Shaping a minibinder against a pyrin domain

The surface to be covered was a patch of short helices and connecting loops on a pyrin domain-containing protein from Aldrovandia affinis. The binder was a helical miniprotein of 88 residues. Every structure and outcome described here was computed, and none was measured.

The target sequence: MGKSVYDLILGALESLSANEFEKCKHTLSARWEIGFGLIENESKMAITRRIINKFREKHAIEHTAKVLRAIDLNNQAEDLEEAYARQGASSVAGMGDTGGRASDSSFRQTEGRG

The starting binder: SSLKEKVYIALKELLKAINKGQDILFIKLKQTENEKERKYYEMLMDIFAKIENFGEYIYKHMKDKKKALKIIKILLKIAKIILKILLN

Predicted complex (target, then binder):
Amino acid sequence: MGKSVYDLILGALESLSANEFEKCKHTLSARWEIGFGLIENESKMAITRRIINKFREKHAIEHTAKVLRAIDLNNQAEDLEEAYARQGASSVAGMGDTGGRASDSSFRQTEGRG
Amino acid sequence: SSLKEKVYIALKELLKAINKGQDILFIKLKQTENEKERKYYEMLMDIFAKIENFGEYIYKHMKDKKKALKIIKILLKIAKIILKILLN
């Protein structure tokens, strides 16, 4: 069973250091055109909810990834996007791997990463 | 406190109430096995989202701060009524 969009976004935010989360909130408040003070003391759970309130499902994932990239966390953005995509593909055997779970490595790149 | 500050505080309280209500709804959605209940909770989830977005819109764009405060306080009352229903 796959994770909800809430769980995916919350997981991404929980992976952030305190400093990175502060940068994330500053970026979000700027993009939302609200004062930082309205969200400055909100938890990662509360911020996840606000993203989902503004954007539905895949758009919430896209918005979060854009914010992560805006603060130079490109790997975290890619991880989030891949986790979401893997859920859509996880019921099909083959390239992302097997049997209702995203698992196994892809060998397409050891170089050019980055 | 200034009228601008009162609007800010009212919006902050609205955001807190909405977040609390949506946290409760999230739990109910994970627990429900009834499709009619699921759709009902999804509708309330969406109503909270719309209230939040409208409150932010009023905060950002309404120049008449007395009117903005009145509207946001009405939204807060609505959010609190829904929250009270969910807590019972």
């Amino acid at each position: 069973m796959g994770k909800s969009v809430y769980d995916l976004i919350l997981g991404a935010l929980e992976s952030l250091s305190a400093n990175e989360f502060e940068k994330c909130k500053h970026t979000l408040s700027a993009r939302w055109e609200i004062g930082f003070g309205l969200i400055e003391n909100e938890s990662k759970m509360a911020i996840t909810r606000r993203i989902i309130n503004k954007f539905r499902e895949k758009h919430a994932i896209e918005h979060t990834a854009k914010v992560l990239r805006a603060i130079d966390l490109n790997n975290q953005a890619e991880d989030l996007e891949e986790a979401y995509a893997r859920q859509g593909a996880s019921s099909v055997a083959g390239m992302g791997d097997t049997g209702g779970r995203a698992s196994d490595s892809s060998f397409r790149q050891t170089e050019g990463r980055g | 406190s200034s009228l601008k500050e009162k609007v800010y505080i009212a919006l902050k309280e609205l955001l807190k109430a909405i977040n609390k209500g949506q946290d409760i709804l999230f739990i109910k959605l994970k627990q429900t096995e009834n499709e009619k209940e699921r759709k009902y909770y999804e509708m309330l989830m969406d109503i909270f989202a719309k209230i939040e977005n409208f409150g932010e819109y009023i905060y950002k764009h309404m120049k008449d701060k007395k009117k903005a405060l009145k509207i946001i306080k009405i939204l807060l009352k609505i959010a609190k009524i829904i929250l009270k229903i969910l807590l019972n």

At the outset, the binder's first helix lay across target L38, R50, R49 and Y6, while its second met target N53, R50, K54, L38 and the stretch from W32 to I34. Each step altered the incumbent, meaning the best design so far, and was compared with it. All changes were to the binder.

The first step was E5→K + K16→A + F26→D + E52→D, and with these changes the predicted complex strengthened. Positions 5 and 16, in the first helix, had no lasting contact before or after. Further along, F26 had rested on target Y6, whereas D26 formed a salt bridge with target R49. In the second helix, D52 kept the bridge to target R50 but gave up the glutamate's contacts with target N53. An added acid beside an arginine was a plausible benefit, though no change was isolated. This design became the incumbent.

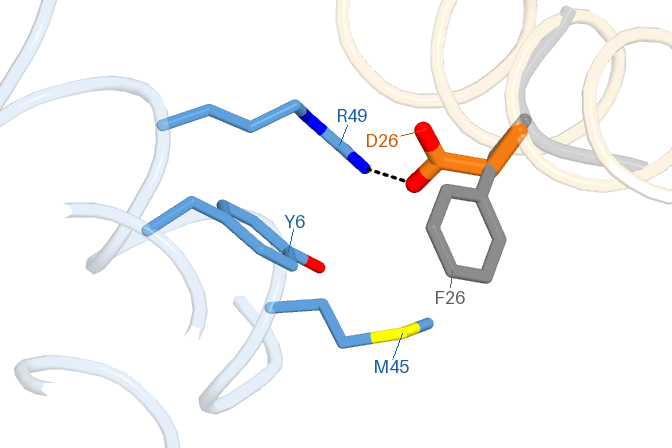
F26→D near target Y6, M45 and R49, with the old binder laid onto the new pose, the old side chain gray, the new one orange and target residues blue. In every panel, a dashed line is a polar contact in that particular model; some don't hold up in repeat predictions, and the text doesn't count them.

Next came Y8→I, which conferred diminished predicted binding. The tyrosine, in the first helix, had lain against target L38. Isoleucine hardly reached that leucine, and binder L15 lost touch with it too. A shorter, branched side chain probably could not replace the broad face of a ring.

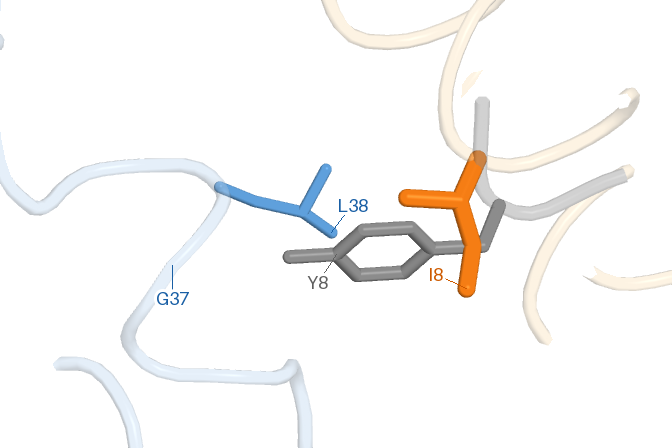
Y8→I beside target G37 and L38.

Carrying L15→D + Q22→D + D23→Y + E56→A, the binder was predicted to be far weaker than the incumbent. It had no reliable placement, so only the old contacts could be read. L15 had leaned on target L38 and R50, Q22 had hydrogen-bonded to target R49, and D23 and E56 had paired with target R49 and K54, respectively. Removing those acids or putting a charge beside a leucine could each have been costly.

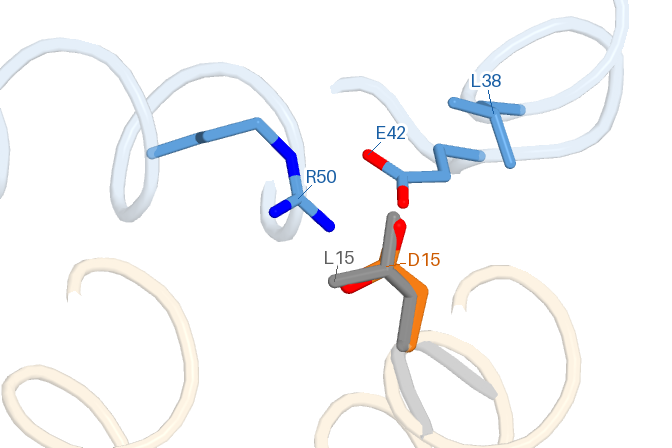
L15→D near target L38, E42 and R50, with the variant laid onto the earlier design's pose.

The Y8→V + N19→G + A49→S + N53→D variant was also a much weaker binder in the prediction, and again its position was uncertain. It gave up the ring on target L38 and the hydrogen bonds from N19 to target E42 and R50, and it altered the second-helix residues facing target N53. Glycine also tends to loosen a helix, but the blame could not be divided.

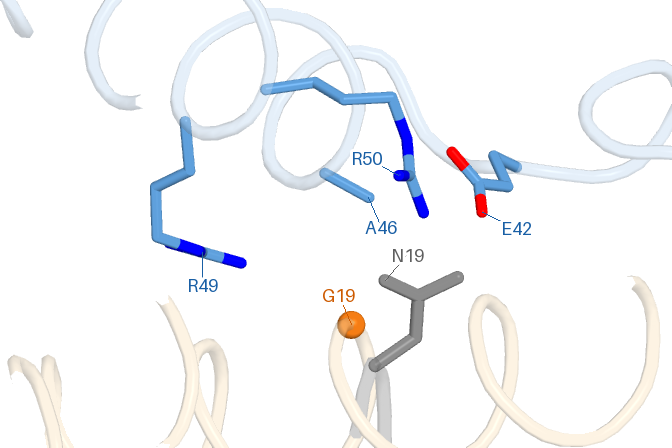
N19→G among target E42, A46, R49 and R50.

With A49→N alone, the model indicated that the binder should hold the target more tightly. Alanine had simply touched target N53. Asparagine kept that contact and added a hydrogen bond involving the backbone, while binder N19 gained a backbone hydrogen bond with target R49. These gains apparently outweighed the loss of the L15 contact with target L38 and of the bond from binder N53 to the target backbone. N49 was carried forward.

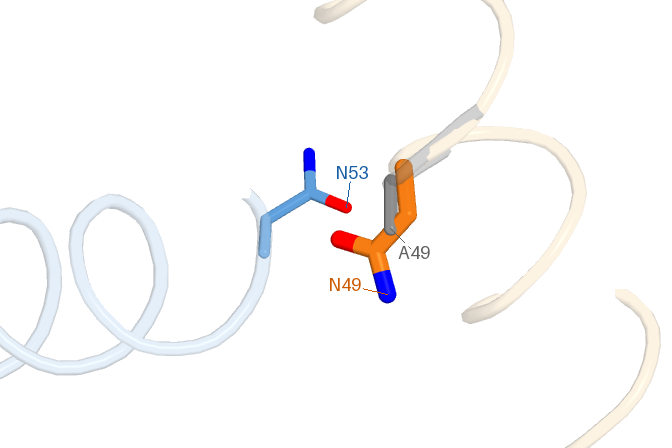
A49→N beside target N53.

L3→I + D26→E + N49→S + D52→Q was predicted to leave the binder far less able to bind. Position 3 stayed clear of the target. E26 settled against target Y6 and M45 instead of pairing with R49, S49 only grazed target N53, and neutral Q52 scarcely met target R50. Binder E56 switched to that arginine, abandoning target I34 and K54. The disrupted charge pairing was a likely contributor.

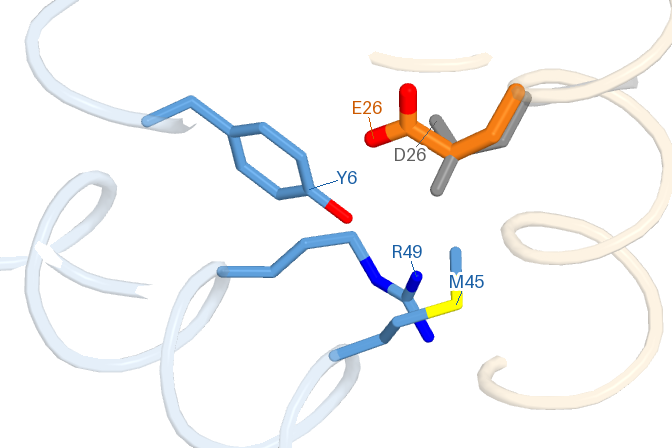
D26→E near target Y6, M45 and R49.

Owing to E56→D + Y59→H, both in the second helix, the modelled complex weakened. Aspartate still paired with target K54 but no longer lay against target I34, and histidine lost the tyrosine's contact with target L38. Both replacements were smaller, which suggested that this end of the interface needed nonpolar reach as well as charge.

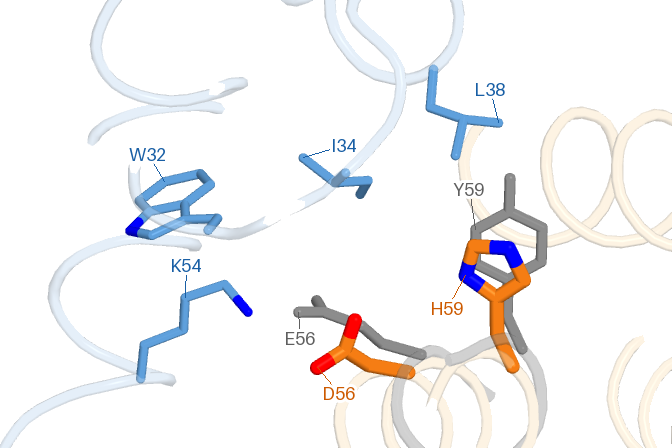
E56→D + Y59→H near target W32, I34, L38 and K54.

Judged against the incumbent, N19→Q + D26→S sharply diminished predicted binding. N19, midway along the first helix, had hydrogen-bonded with target E42 and R49, whereas the longer glutamine merely rested on target E42 and A46. Serine offered target R49 a hydrogen bond in place of a salt bridge. Both remained polar, so the right length or charge seemed to matter beyond polarity alone.

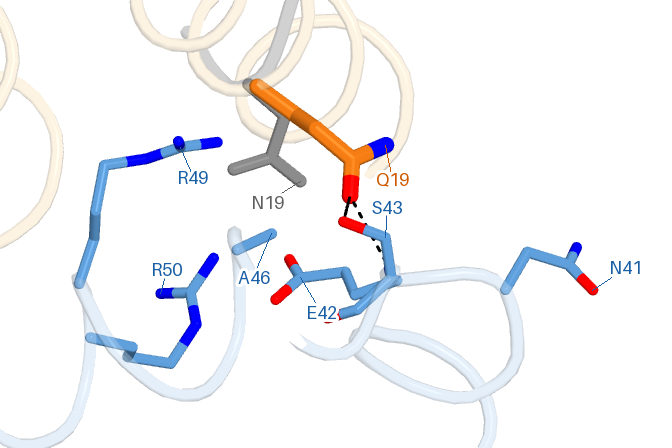
N19→Q among target N41, E42, S43, A46, R49 and R50.

Carrying just D52→N, the binder was expected to be much weaker. Asparagine has nearly the shape of aspartate without the charge, making this a clean comparison. The salt bridge to target R50 vanished, and N52 only brushed target R50 and N53. Binder E56 picked up the arginine, but that did not compensate. The negative charge at 52 appeared to be central.

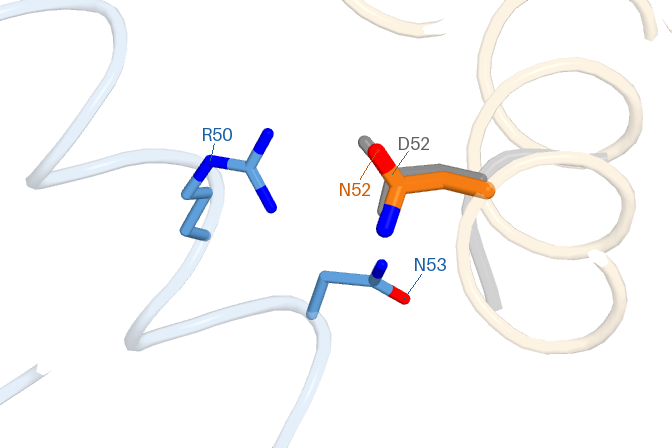
D52→N beside target R50 and N53.

The L11→I + Q22→T variant came out as a far weaker binder in the calculation. Yet I11 still touched target L38, and T22 still lay against target R49 and hydrogen-bonded to it. Only the backbone bond between binder N19 and target R49 disappeared, so the contacts explained little of the drop. Both new residues branch close to the backbone, which may have suited the first helix poorly.

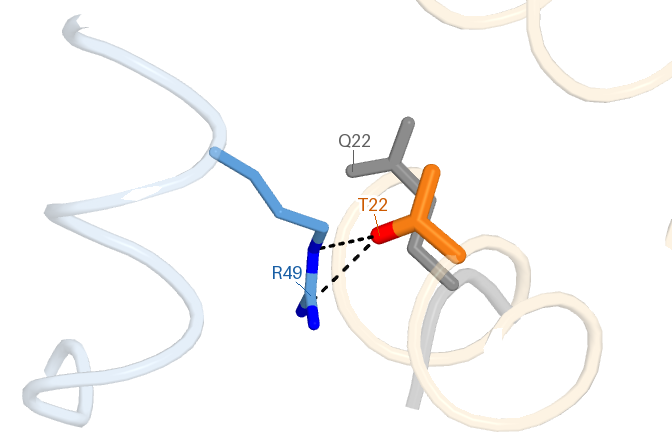
Q22→T beside target R49.

According to the model, Q22→P + D23→E + D26→N + K60→Y should bind much less tightly, and no dependable docked arrangement emerged. Q22, D23 and D26 had all held target R49, while K60 had hydrogen-bonded to the backbone of target W32 and lain along E33 and I34. Proline within a helix was an obvious suspect, but both ends of the interface had been disturbed together.

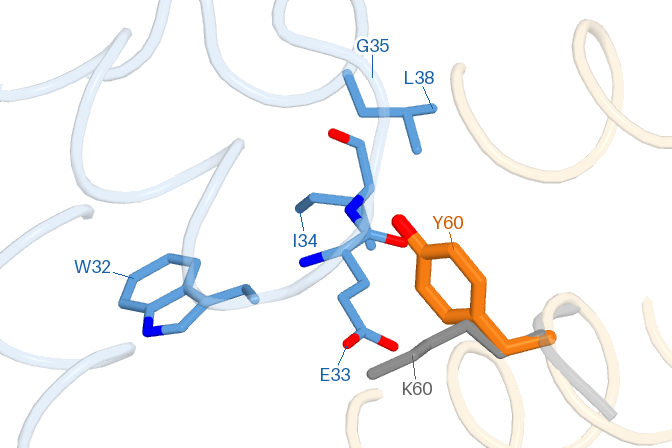
K60→Y near target W32, E33, I34, G35 and L38, with the variant laid onto the earlier design's pose.

N49→T was predicted to leave the binder less able to bind. Threonine still touched target N53 but lacked the backbone hydrogen bond, and a new contact between binder Y8 and target G37 did not make up for it. Alanine and serine had lacked that bond too, supporting the idea that it was asparagine's advantage.

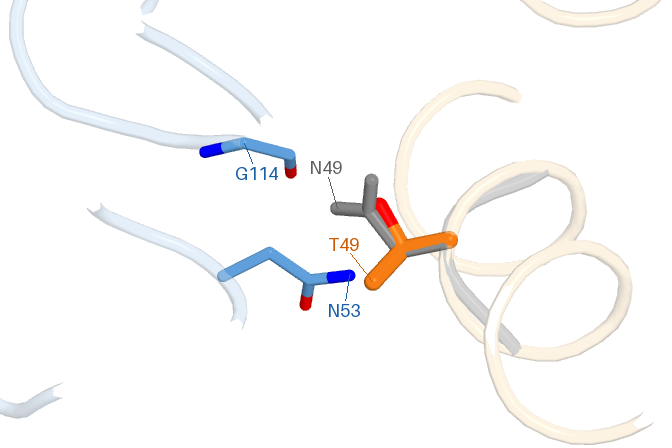
N49→T with target N53 and G114, the old binder laid onto the new pose.

With Y8→F + L11→Q, the computed complex strengthened. Phenylalanine kept the ring, shed the hydroxyl and lay over both G37 and L38 of the target. Glutamine, though polar, still rested against target L38, and binder L15 regained its contact there. The first helix seemed to fit around this leucine more fully, although neither change could claim the credit alone. The pair entered the incumbent.

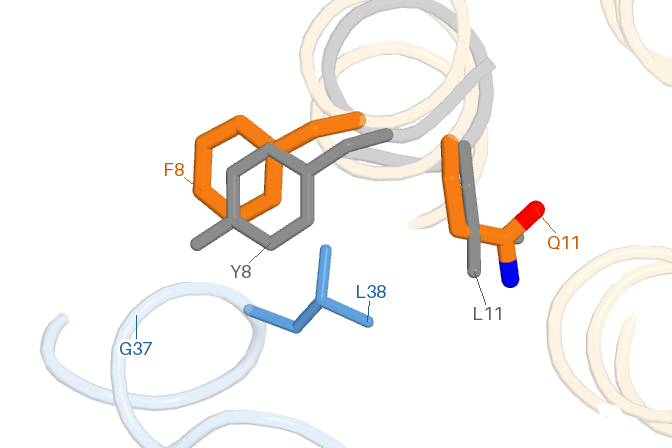
Y8→F + L11→Q beside target G37 and L38.

Judged against that design, Q22→E conferred greatly diminished predicted binding, with no trustworthy placement on the target. Glutamine had lain along target R49 and hydrogen-bonded to it, so an acid might have seemed a natural partner. But binder D23 and D26 already served that arginine, and another negative charge may have crowded them. Without new contacts to inspect, that remained a guess.

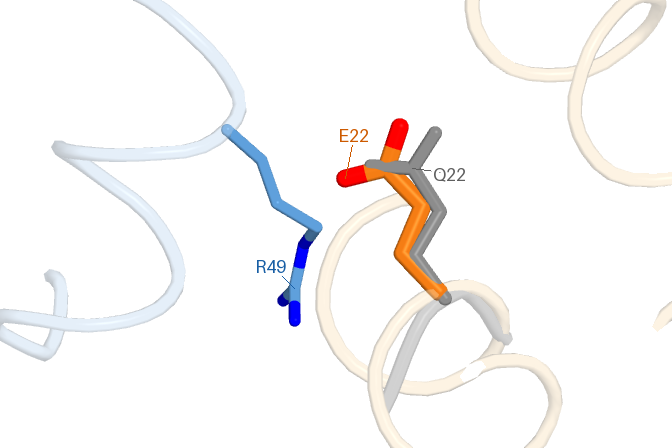
Q22→E beside target R49, with the variant laid onto the earlier design's pose.

Carrying N53→D, the binder was probably weaker, by the model's estimate. Its asparagine had hydrogen-bonded to the target's own N53, and aspartate made almost no contact there. An amide can both donate and accept hydrogen bonds, whereas a carboxylate only accepts, which may have been the difference.

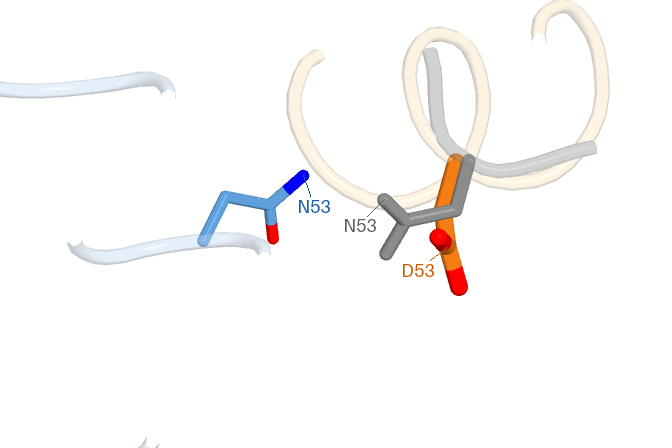
Binder N53→D beside target N53.

The L15→E + E56→Q variant was a far weaker predicted binder and could not be placed with confidence. L15 had helped cover target L38, and E56 had lain on target I34 while pairing with K54. A charge had entered a nonpolar contact just as another left a salt bridge. The result echoed the earlier step that changed both positions, without separating their effects.

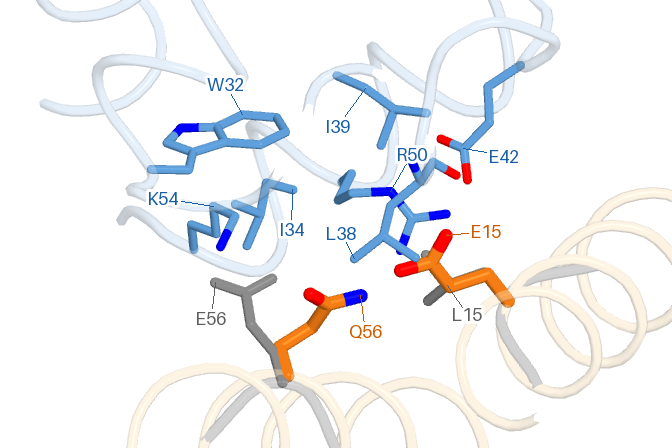
L15→E + E56→Q near target W32, I34, L38, I39, E42, R50 and K54, with the variant laid onto the earlier design's pose.

F8→Y + D26→E + N34→S + D52→M was expected to bind much less tightly than the incumbent. Tyrosine added a hydrogen bond to the backbone of target G37, and E26 kept the bridge to target R49 while bonding to target Y6. Position 34, in a binder loop, stayed off the interface. Methionine, however, could only lean on target R50, and hydrogen bonds from binder N19 to target R50 and from binder N49 to target N53 were lost. Given D52→N, the missing charge was the likeliest cause.

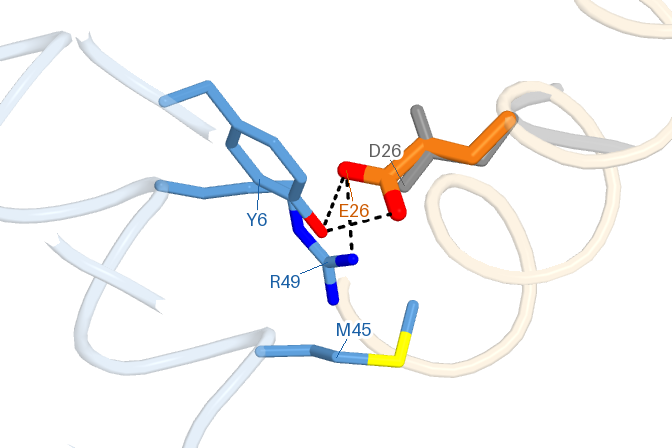
D26→E near target Y6, M45 and R49.

The best design overall therefore carried E5→K + Y8→F + L11→Q + K16→A + F26→D + A49→N + E52→D. It had a confidently modelled interface and was predicted to bind far better than the start.

Its sequence: SSLKKKVFIAQKELLAAINKGQDILDIKLKQTENEKERKYYEMLMDIFNKIDNFGEYIYKHMKDKKKALKIIKILLKIAKIILKILLN

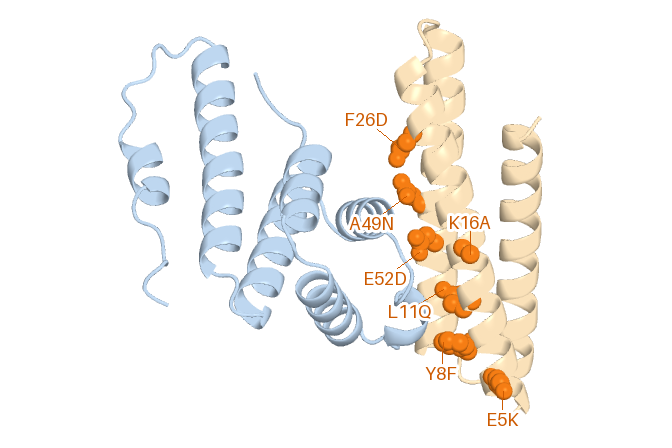
The whole final complex, with the target pale blue, the binder pale orange and side chains that differ from the start as orange spheres.

For this target, the predictions favored acids placed precisely against its basic residues: binder D23 and D26 at target R49, D52 at target R50, and the longer E56 reaching target K54 across I34. They favored covering target L38 with an aromatic ring at binder position 8, supported by Q11, L15 and Y59. Neutral amides suited binder positions 19, 22, 49 and 53, hydrogen-bonding with target E42, R49, R50 and N53. At the edges, binder K12 met target G37 and E40, and K60 lay along target W32 to I34.

The clearest things to avoid, on these predictions, were neutralizing position 52, putting an acid at 22 or 53, and placing a short, branched side chain at 8 or 49. Charging position 15 and shortening 56 or 59 also looked unfavorable, though those changes were only seen in combination with others.